Antibody Fv design against a DUF4168 domain-containing protein

The target is a DUF4168 domain-containing protein from Idiomarinaceae, possibly a single domain of it: MKRTMIASLMAAMFATAPALAQQSEADQQAAAQAQMEQMANAEITDEHIEKFVVALDEIETINESFVAQLESVESQEEAQQLQIEAQREMVSAVEEAGLSVEEYNTVAYRMQSDPEIRDAVEAEREEQESDS

The starting Fv, numbered sequentially along each chain, is: VH: QVQLQQSDAELVKPGASVKISCKASGYSITMLKMHWVKQKPEQGLEWIGYILPISDKIKYNEKFKGKATLTADKSSSTAYMQLNSLTSEDSAVYFCKMGAGAYWGQGTTLTVSS VL: DIVMTQSQKFMSTSLGNRVSVTCKASQNVGNRLAWFQQKPGQSPKTLIYSASKRVSGVPDRFTGSGSGTDFTLTINNVQSEDLAEYFCQQDGSVPNTFGGGTKLEIK

Here is the predicted structure of the unmutated complex.
């Protein structure tokens, strides 16, 4: 369950990351590489991880609601509108947790390659669940 | 424009299985239900079930549980319906439709004959 | 299973007339009702979904109305290309179920 939900949320957040202005392919590749280097080298604090887990729990709820709503949707236009609304709610949840979208994406990105960050996120999830 | 292209007509013997495909072009199948419908000559339409590919949620008409198996491949934008243990009662035209059915496949005729 | 009844199996009309095809559900389906058109030798085409929402590209002379158990497809200003069979379907309950159809003949 946790790994499946994390993968889904990362795909959704990367898909909704602010699109770069229309640029040449070379410029787009350079910008994407610079962003990945920034995320790979960014300092991630305990506070970042605490806020990330708060956002992640809410994003999971939003995604579950979005998928459930799709069961009653029958048109492409309605499905796209629900996706846009879900993305807006997810961005709001990140900001309400006290992170920028960039900070959220940085933690999500680092979890893919850094087991120490993954372990810290999992530990924080377990701690927050026991406190509720 | 979305188009649904179904696999060709099938002539099979009783007891066999068949897998009917439904490929969408012009739109990904990920966020819309793909429904399957059976139509026999001079008879009504019968709903078989749907798959919602984003979640792999599947709903079957109870009459078709065990008879039909629905799957989808999001990367190829193709839905599949496998029909097992075929009898003459399975001879029909089978349609896929995406969503409300704004987009229907052309139908696949299945003939089960000894 | 929710039974969908189209009490009129056949209807005959002239060009330019208004016709109404009715559909009754055996249980409340809210607005979860669609209307399909099937011309001879063709796949069905959806005209109306969610009881009253017209599919893009469907002429505005097709109108869906009703909720709960009683639904109507109205065809204003009937045209020669409206020669078809019309089906309702509910998708508010599993299994989804279809009406028996209404064949429209046009003089």
């Amino acid at each position: 369950m946790k790994r499946t939900m994390i993968a889904s949320l990362m795909a959704a957040m990367f898909a909704t990351a602010p699109a770069l202005a229309q640029q040449s392919e070379a410029d787009q590749q350079a910008a994407a590489q610079a962003q990945m280097e920034q995320m790979a080298n960014a300092e991630i604090t305990d506070e970042h991880i605490e806020k990330f887990v708060v956002a992640l729990d809410e994003i999971e709820t939003i995604n579950e609601s979005f998928v459930a709503q799709l069961e009653s949707v029958e048109s492409q236009e309605e499905a796209q509108q629900l996706q846009i609304e879900a993305q807006r709610e997810m961005v709001s949840a990140v900001e309400e947790a006290g992170l920028s979208v960039e900070e959220y994406n940085t933690v999500a990105y680092r979890m893919q390659s850094d087991p120490e960050i993954r372990d810290a996120v999992e530990a924080e999830r377990e701690e927050q669940e026991s406190d509720s | 424009q979305v188009q649904l292209q179904q696999s060709d007509a099938e002539l099979v013997k009783p007891g066999a299985s068949v897998k009917i495909s439904c490929k969408a072009s012009g739109y990904s199948i990920t966020m819309l239900k793909m429904h399957w419908v059976k139509q026999k000559p001079e008879q009504g339409l019968e709903w078989i079930g749907y798959i919602l590919p984003i979640s792999d949620k599947i709903k079957y008409n109870e009459k078709f549980k065990g008879k039909a198996t629905l799957t989808a491949d999001k990367s190829s934008s193709t839905a599949y319906m496998q029909l097992n243990s075929l009898t003459s009662e399975d001879s029909a035209v089978y349609f896929c439709k995406m969503g409300a059915g704004a987009y229907w496949g052309q139908g696949t005729t299945l003939t089960v004959s000894s | 299973d929710i039974v969908m009844t189209q009490s009129q199996k056949f209807m005959s009309t002239s060009l330019g007339n208004r016709v109404s095809v009715t559909c009754k559900a055996s249980q409340n389906v809210g607005n979860r009702l669609a209307w399909f058109q099937q011309k001879p030798g063709q796949s069905p085409k959806t005209l109306i979904y969610s009881a009253s929402k017209r599919v893009s590209g469907v002429p505005d002379r097709f109108t869906g109305s009703g909720s709960g158990t009683d639904f109507t497809l109205t065809i204003n200003n009937v045209q020669s290309e409206d020669l078809a069979e019309y089906f309702c379907q509910q998708d508010g309950s599993v299994p989804n179920t279809f009406g028996g159809g209404t064949k429209l003949e046009i003089k």

All structures and binding outcomes here are computed predictions, not measurements.

The first candidate carries heavy-chain K33→I, and by the model it is far less likely to bind. In the parent sequence, this CDR-H1 lysine lies against target E71, hydrogen-bonds to its backbone and forms a salt bridge with target E74. Isoleucine can make neither polar contact, and the candidate has no reliable placement. A long, positive side chain seems well suited to these glutamates.

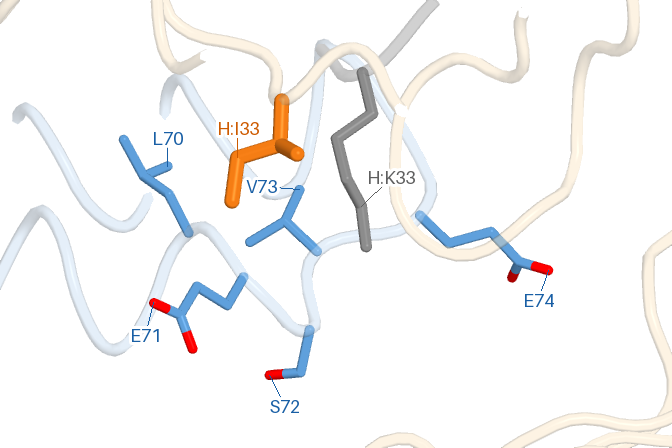
Heavy-chain K33→I near target E71 and E74, with the old side chain gray, the new one orange and target residues blue. In every panel, a dashed line is a polar contact in that particular model; the description keeps to bonds found in a majority of the models.

With heavy-chain L32→N, the modelled interaction gets much weaker. The CDR-H1 leucine rests against target S75 and Q76, while the asparagine version finds no dependable pose. A shorter, polar side chain may cover this surface too poorly.

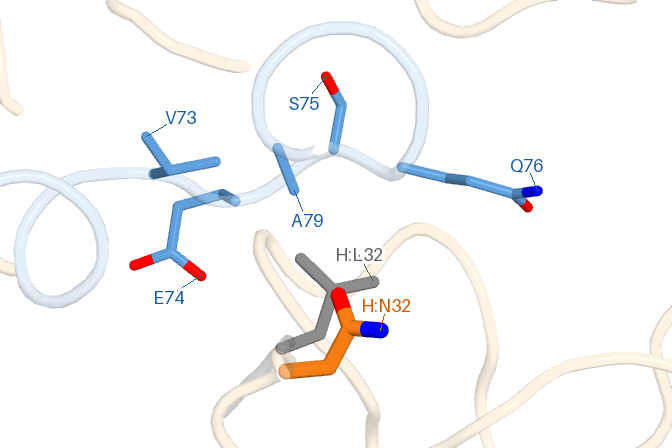
Heavy-chain L32→N, laid onto the parent pose, near target S75, Q76 and A79.

The predicted effect of heavy-chain G99→D / light-chain R32→I is negative. The CDR-H3 glycine only grazes target E74, whereas the CDR-L1 arginine forms a salt bridge with E74 and a hydrogen bond to the target S72 backbone. The pose becomes uncertain. Adding an acid near E74 and removing a positive partner could both hurt, and their effects cannot be separated.

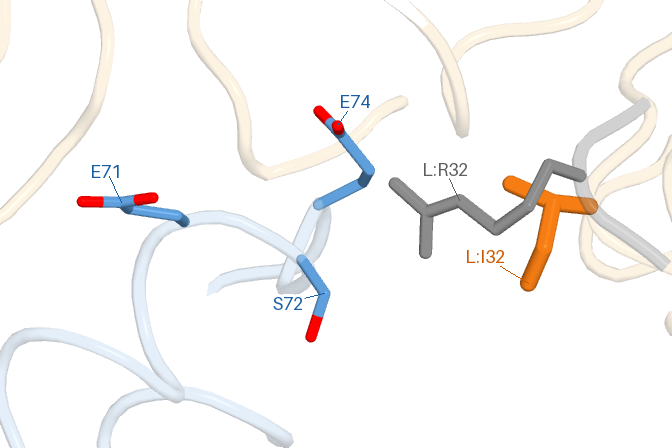
Light-chain R32→I, laid onto the parent pose, near target S72 and E74.

Heavy-chain G99→R alone makes binding less likely, by the model. Arginine might be expected to pair with target E74, which the glycine just brushes, but no convincing complex emerges. Opposite charge is evidently not enough here, perhaps because the long, charged side chain fits poorly.

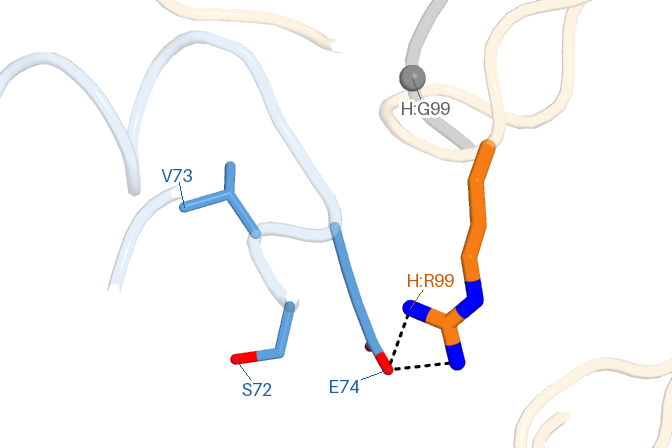
Heavy-chain G99→R near target S72, V73 and E74.

The next candidate combines heavy-chain Y50→G / heavy-chain A100→L / light-chain Y49→T, and the modelled interaction weakens. In the parent sequence, heavy-chain Y50 in CDR-H2 lightly touches target E71, and light-chain Y49 in the framework skims target S75 and E78. Heavy-chain A100 in CDR-H3 sits against target E74, hydrogen-bonded backbone to backbone. The candidate cannot be placed with confidence. Leucine may crowd that close approach, or the missing rings may matter.

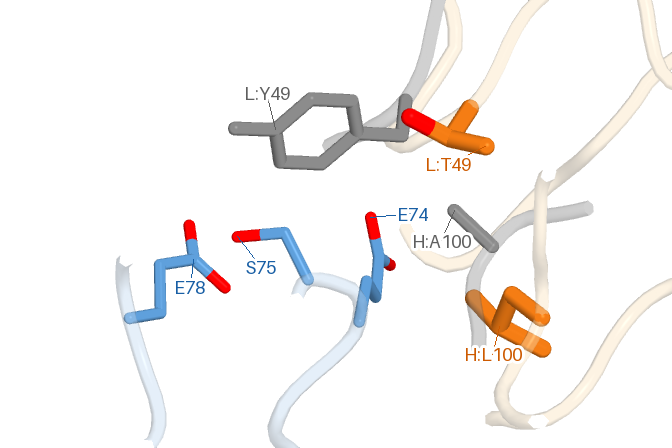
Heavy-chain A100→L / light-chain Y49→T near target E74, S75 and E78.

For heavy-chain Y27→W, the predicted effect is about neutral. Either ring at this CDR-H1 position leans on target Q76, so the larger one reaches no new partner. The hydrogen bond from light-chain R32 to the target S72 backbone drops out. The parent sequence stays as it is.

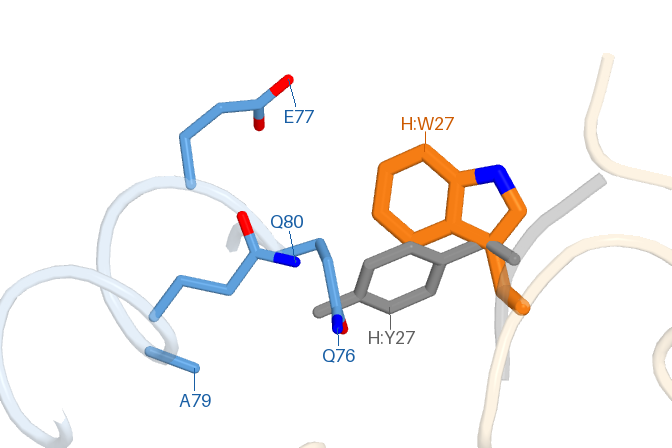
Heavy-chain Y27→W near target Q76 and Q80.

With heavy-chain L32→Y, the Fv is more likely to bind, by the model. Where leucine meets target S75 and Q76, tyrosine lies along the helix at Q76 and A79 and hydrogen-bonds to Q80. Heavy-chain Y27 trades its Q76 contact for a hydrogen bond to Q80, and heavy-chain Y103 now meets Q76. The longer reach and polar tip plausibly suit this glutamine-rich surface, even though the salt bridges from heavy-chain K57 to target E71 and light-chain K53 to target E78 are lost. This candidate becomes the parent sequence.

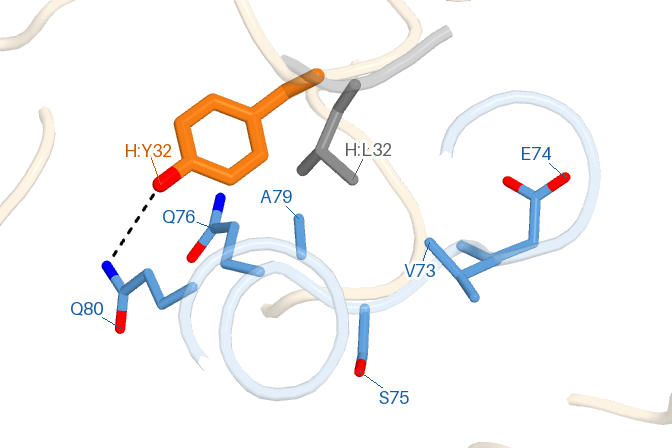
Heavy-chain L32→Y near target S75, Q76, A79 and Q80.

Heavy-chain D56→G / G99→L / A102→D strengthens the modelled interaction. In CDR-H3, L99 lies across target E74, S75 and Q76, where glycine offered almost nothing. D102 accepts a hydrogen bond from the target Q76 backbone, while alanine had no lasting contact, and heavy-chain A100 gains a backbone hydrogen bond to E74. Position 56 in CDR-H2 has no steady target contact either way. Heavy-chain Y27 and Y32 lose their bonds to Q80, and heavy-chain Y103 leaves Q76. A closer fit of CDR-H3 to the target loop is a plausible cause, though no single replacement is isolated. All three are carried forward.

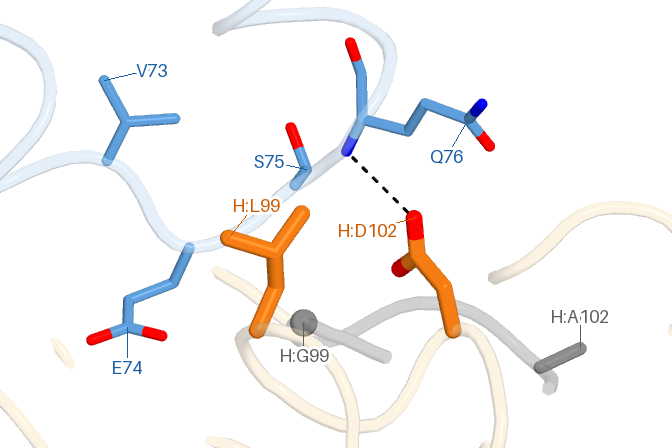
Heavy-chain G99→L / A102→D near target E74, S75 and Q76.

Reverting heavy-chain Y32→L / L99→G has a negative predicted effect. Position 32 gives up target A79 and returns to S75 and Q76, and position 99 goes from covering the loop to a faint touch on E74. Heavy-chain Y27 regains Q76 without making up the difference. Since heavy-chain G56 and D102 remain, at least one of the two larger side chains appears to contribute.

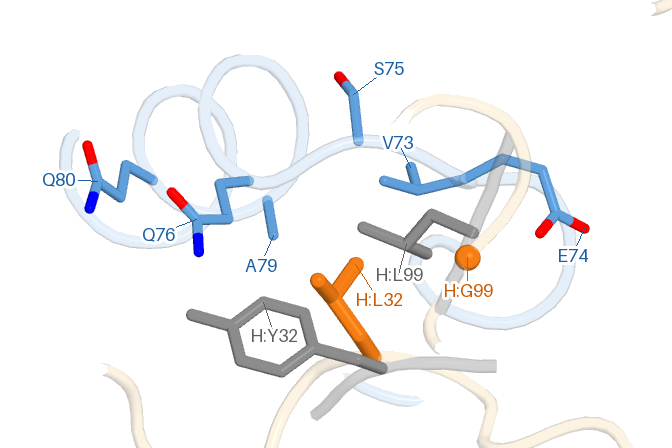
Heavy-chain Y32→L / L99→G near target E74, S75, Q76 and A79.

Heavy-chain I54→L / heavy-chain L99→I / light-chain K53→L leaves the Fv much less likely to bind, by the model. In the parent sequence, heavy-chain I54 in CDR-H2 nestles against target V67 and L70, heavy-chain L99 covers E74 through Q76, and light-chain K53 in CDR-L2 is again paired with target E78. No stable placement is found for the candidate. Swapping leucine and isoleucine moves a branch point, which can spoil a snug fit, but the missing lysine charge could equally be responsible.

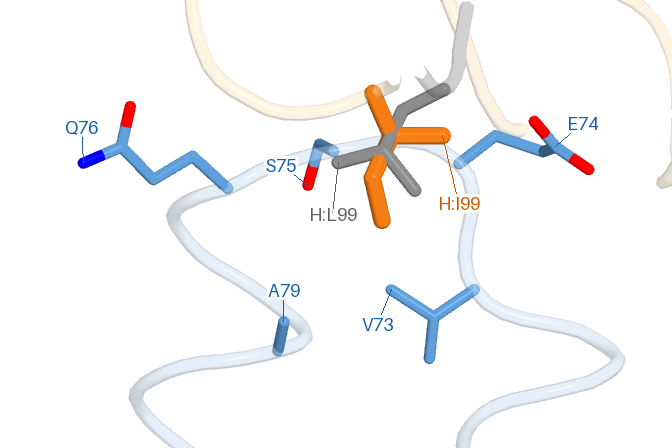
Heavy-chain L99→I near target E74, S75 and Q76.

After heavy-chain I54→R, the modelled interaction is weaker. The Fv adopts a different pose, in which the arginine forms salt bridges with target E50 and E124 and contacts E127, including a backbone hydrogen bond. The isoleucine's hydrophobic contact with target V67 and L70 is gone. On so acidic a target, arginine can find partners elsewhere, but these apparently do not repay the loss of the original fit.

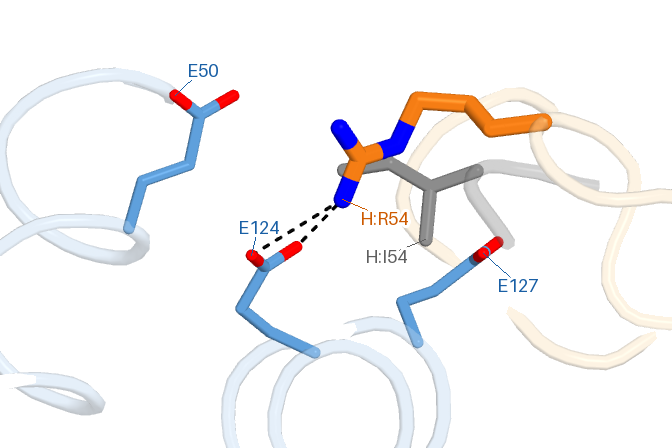
Heavy-chain I54→R with target E50, E124 and E127, the parent binder laid onto the candidate's pose.

The predicted effect of heavy-chain Y32→F is strongly negative. Tyrosine rests on target Q76 and A79, and removing only its hydroxyl leaves the pose unresolved. The hydroxyl therefore seems important, but the contacts do not explain why, since the parent sequence has already lost the hydrogen bond to target Q80.

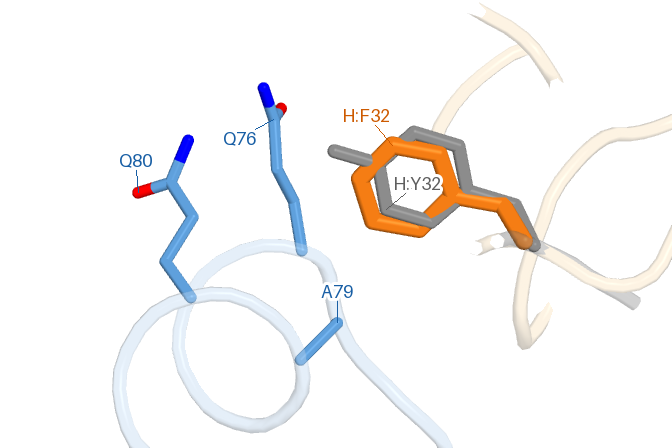
Heavy-chain Y32→F near target Q76, A79 and Q80.

Heavy-chain K57→S / light-chain D91→N has a positive predicted effect. In CDR-H2, a lysine that merely leans on target E71 gives way to a serine that hydrogen-bonds to it. In CDR-L3, aspartate holds a like charge close to target E74, whereas asparagine, similar in size but neutral, donates a hydrogen bond. Heavy-chain Y50 now lies against E71 and bonds to it, and heavy-chain M98 reaches target Q76. Heavy-chain K33 loses its salt bridge with E74, and heavy-chain A100 loses its recently gained bond there. Relieved repulsion and better hydrogen bonding may both help. Both replacements join the parent sequence.

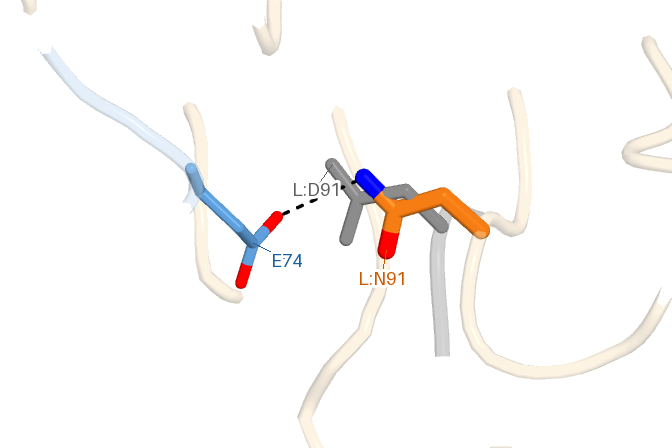
Light-chain D91→N beside target E74.

With heavy-chain D102→H, the modelled interaction gets far weaker. Aspartate sits against target S75 and Q76 and bonds to the Q76 backbone, while histidine makes no lasting contact. Nearby, heavy-chain M98 loses Q76, heavy-chain L99 loses S75, and heavy-chain A100 loses its backbone-to-backbone bond with E74. A small carboxylate suits an exposed backbone NH at the start of a helix, and here it appears to hold CDR-H3 in place.

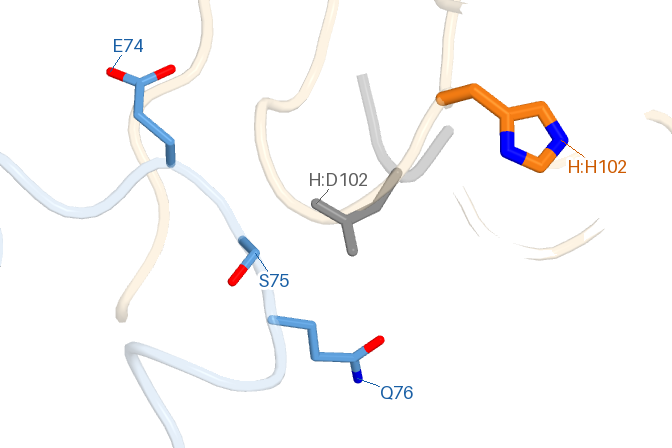
Heavy-chain D102→H near target E74, S75 and Q76.

The candidate with heavy-chain S55→R / light-chain Y49→D / light-chain N91→Y is, by the model, far less likely to bind. In CDR-H2, arginine turns a glancing touch into contact with target V67 and A68 and a salt bridge with E71. Light-chain K53 also gains a salt bridge with target E77. However, light-chain Y49, which by now lies on target E74 and S75 and bonds to S75, becomes an aspartate with no steady contact. Light-chain Y91 touches E74 without the asparagine's hydrogen bond, and heavy-chain M98, L99 and D102 all lose some contact. The loosened hold on the loop probably outweighs the new charge pairs.

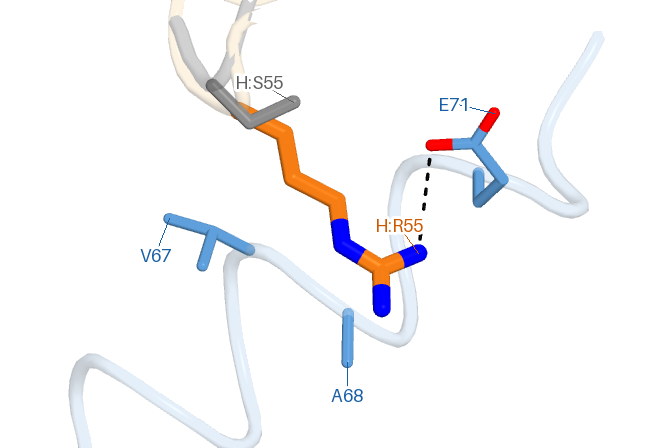
Heavy-chain S55→R near target V67, A68 and E71.

For heavy-chain Y32→L / S57→K, the predicted effect is sharply negative. Leucine only skims target Q76 and A79, which the tyrosine covers, and lysine exchanges the serine's hydrogen bond to target E71 for a salt bridge. Heavy-chain Y27 returns to Q76, but heavy-chain M31, Y50 and I54 lose their close contacts with target A79, E71 and V67, respectively. The fit seems to slacken on both helices, though neither reversion can be blamed alone.

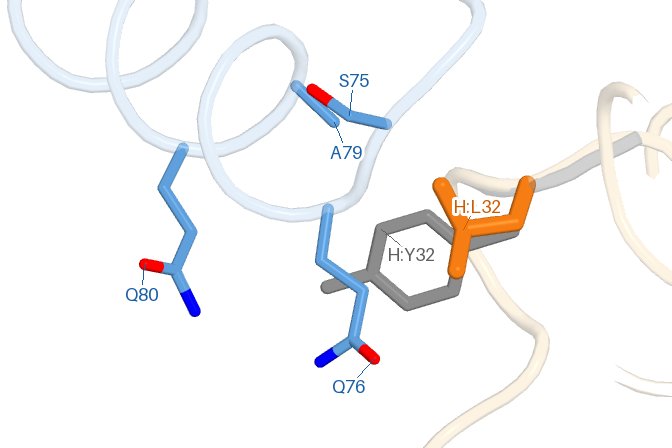
Heavy-chain Y32→L near target S75, Q76 and A79.

Heavy-chain Y32→H greatly weakens the modelled interaction. Histidine keeps target Q76 but misses A79. Heavy-chain Y27 moves onto Q76, while heavy-chain M31 loses A79, heavy-chain M98 loses Q76, and heavy-chain D102 loses its backbone hydrogen bond. Together with the leucine, asparagine and phenylalanine results, this suggests that the position needs tyrosine's combination of ring, length and hydroxyl.

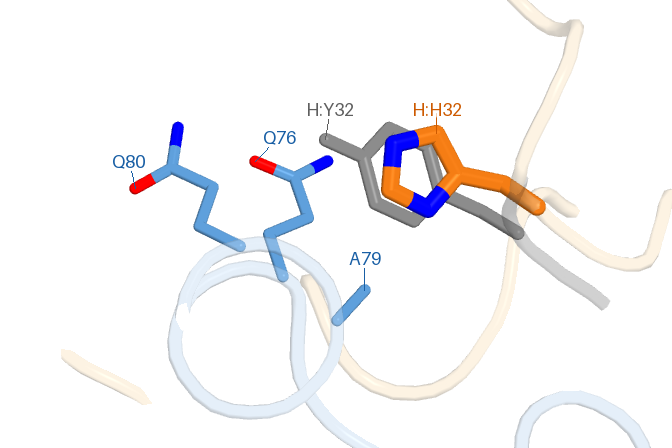
Heavy-chain Y32→H near target Q76, A79 and Q80.

The best design overall carries heavy-chain L32→Y / D56→G / K57→S / G99→L / A102→D and light-chain D91→N. By the model it is far more likely to bind than the starting Fv, with moderate confidence in the interface. Its sequence is: VH: QVQLQQSDAELVKPGASVKISCKASGYSITMYKMHWVKQKPEQGLEWIGYILPISGSIKYNEKFKGKATLTADKSSSTAYMQLNSLTSEDSAVYFCKMLAGDYWGQGTTLTVSS VL: DIVMTQSQKFMSTSLGNRVSVTCKASQNVGNRLAWFQQKPGQSPKTLIYSASKRVSGVPDRFTGSGSGTDFTLTINNVQSEDLAEYFCQQNGSVPNTFGGGTKLEIK

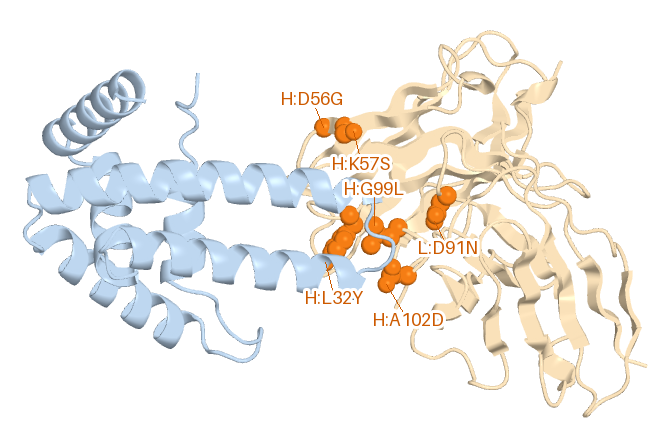
The final complex, with the target pale blue, the binder pale orange and side chains that differ from the start shown as orange spheres.

The predictions favor a binder that grips the target's V73–S75 loop and both flanking helices. On the helix before the loop, they favor hydrophobic side chains at heavy-chain M31, L52 and I54 against the patch formed by target F66, V67 and L70, with heavy-chain K33, Y50 and S57 donating hydrogen bonds to target E71. On the helix after it, they favor tyrosine at heavy-chain 32 over target Q76 and A79, aspartate at heavy-chain 102 for the Q76 backbone, and a positive light-chain K53 near target E78.

At the loop, the favored arrangement has leucine at heavy-chain 99, a small heavy-chain A100 meeting the target E74 backbone, and light-chain Y49 bonded to target S75. Light-chain R32, S50 and N91 surround E74 with positive charge and neutral donors. Several of these preferences rest on contacts or combined replacements, and the firmest single-replacement evidence concerns heavy-chain 32, 33, 54 and 102.

The predictions disfavor acidic side chains facing the E74 carboxylate, loss of heavy-chain K33 or D102, and even close substitutes for heavy-chain Y32. They also disfavor adding arginine simply because the target is acidic, since new salt bridges do not compensate in these models for a poorer fit around the loop and helices.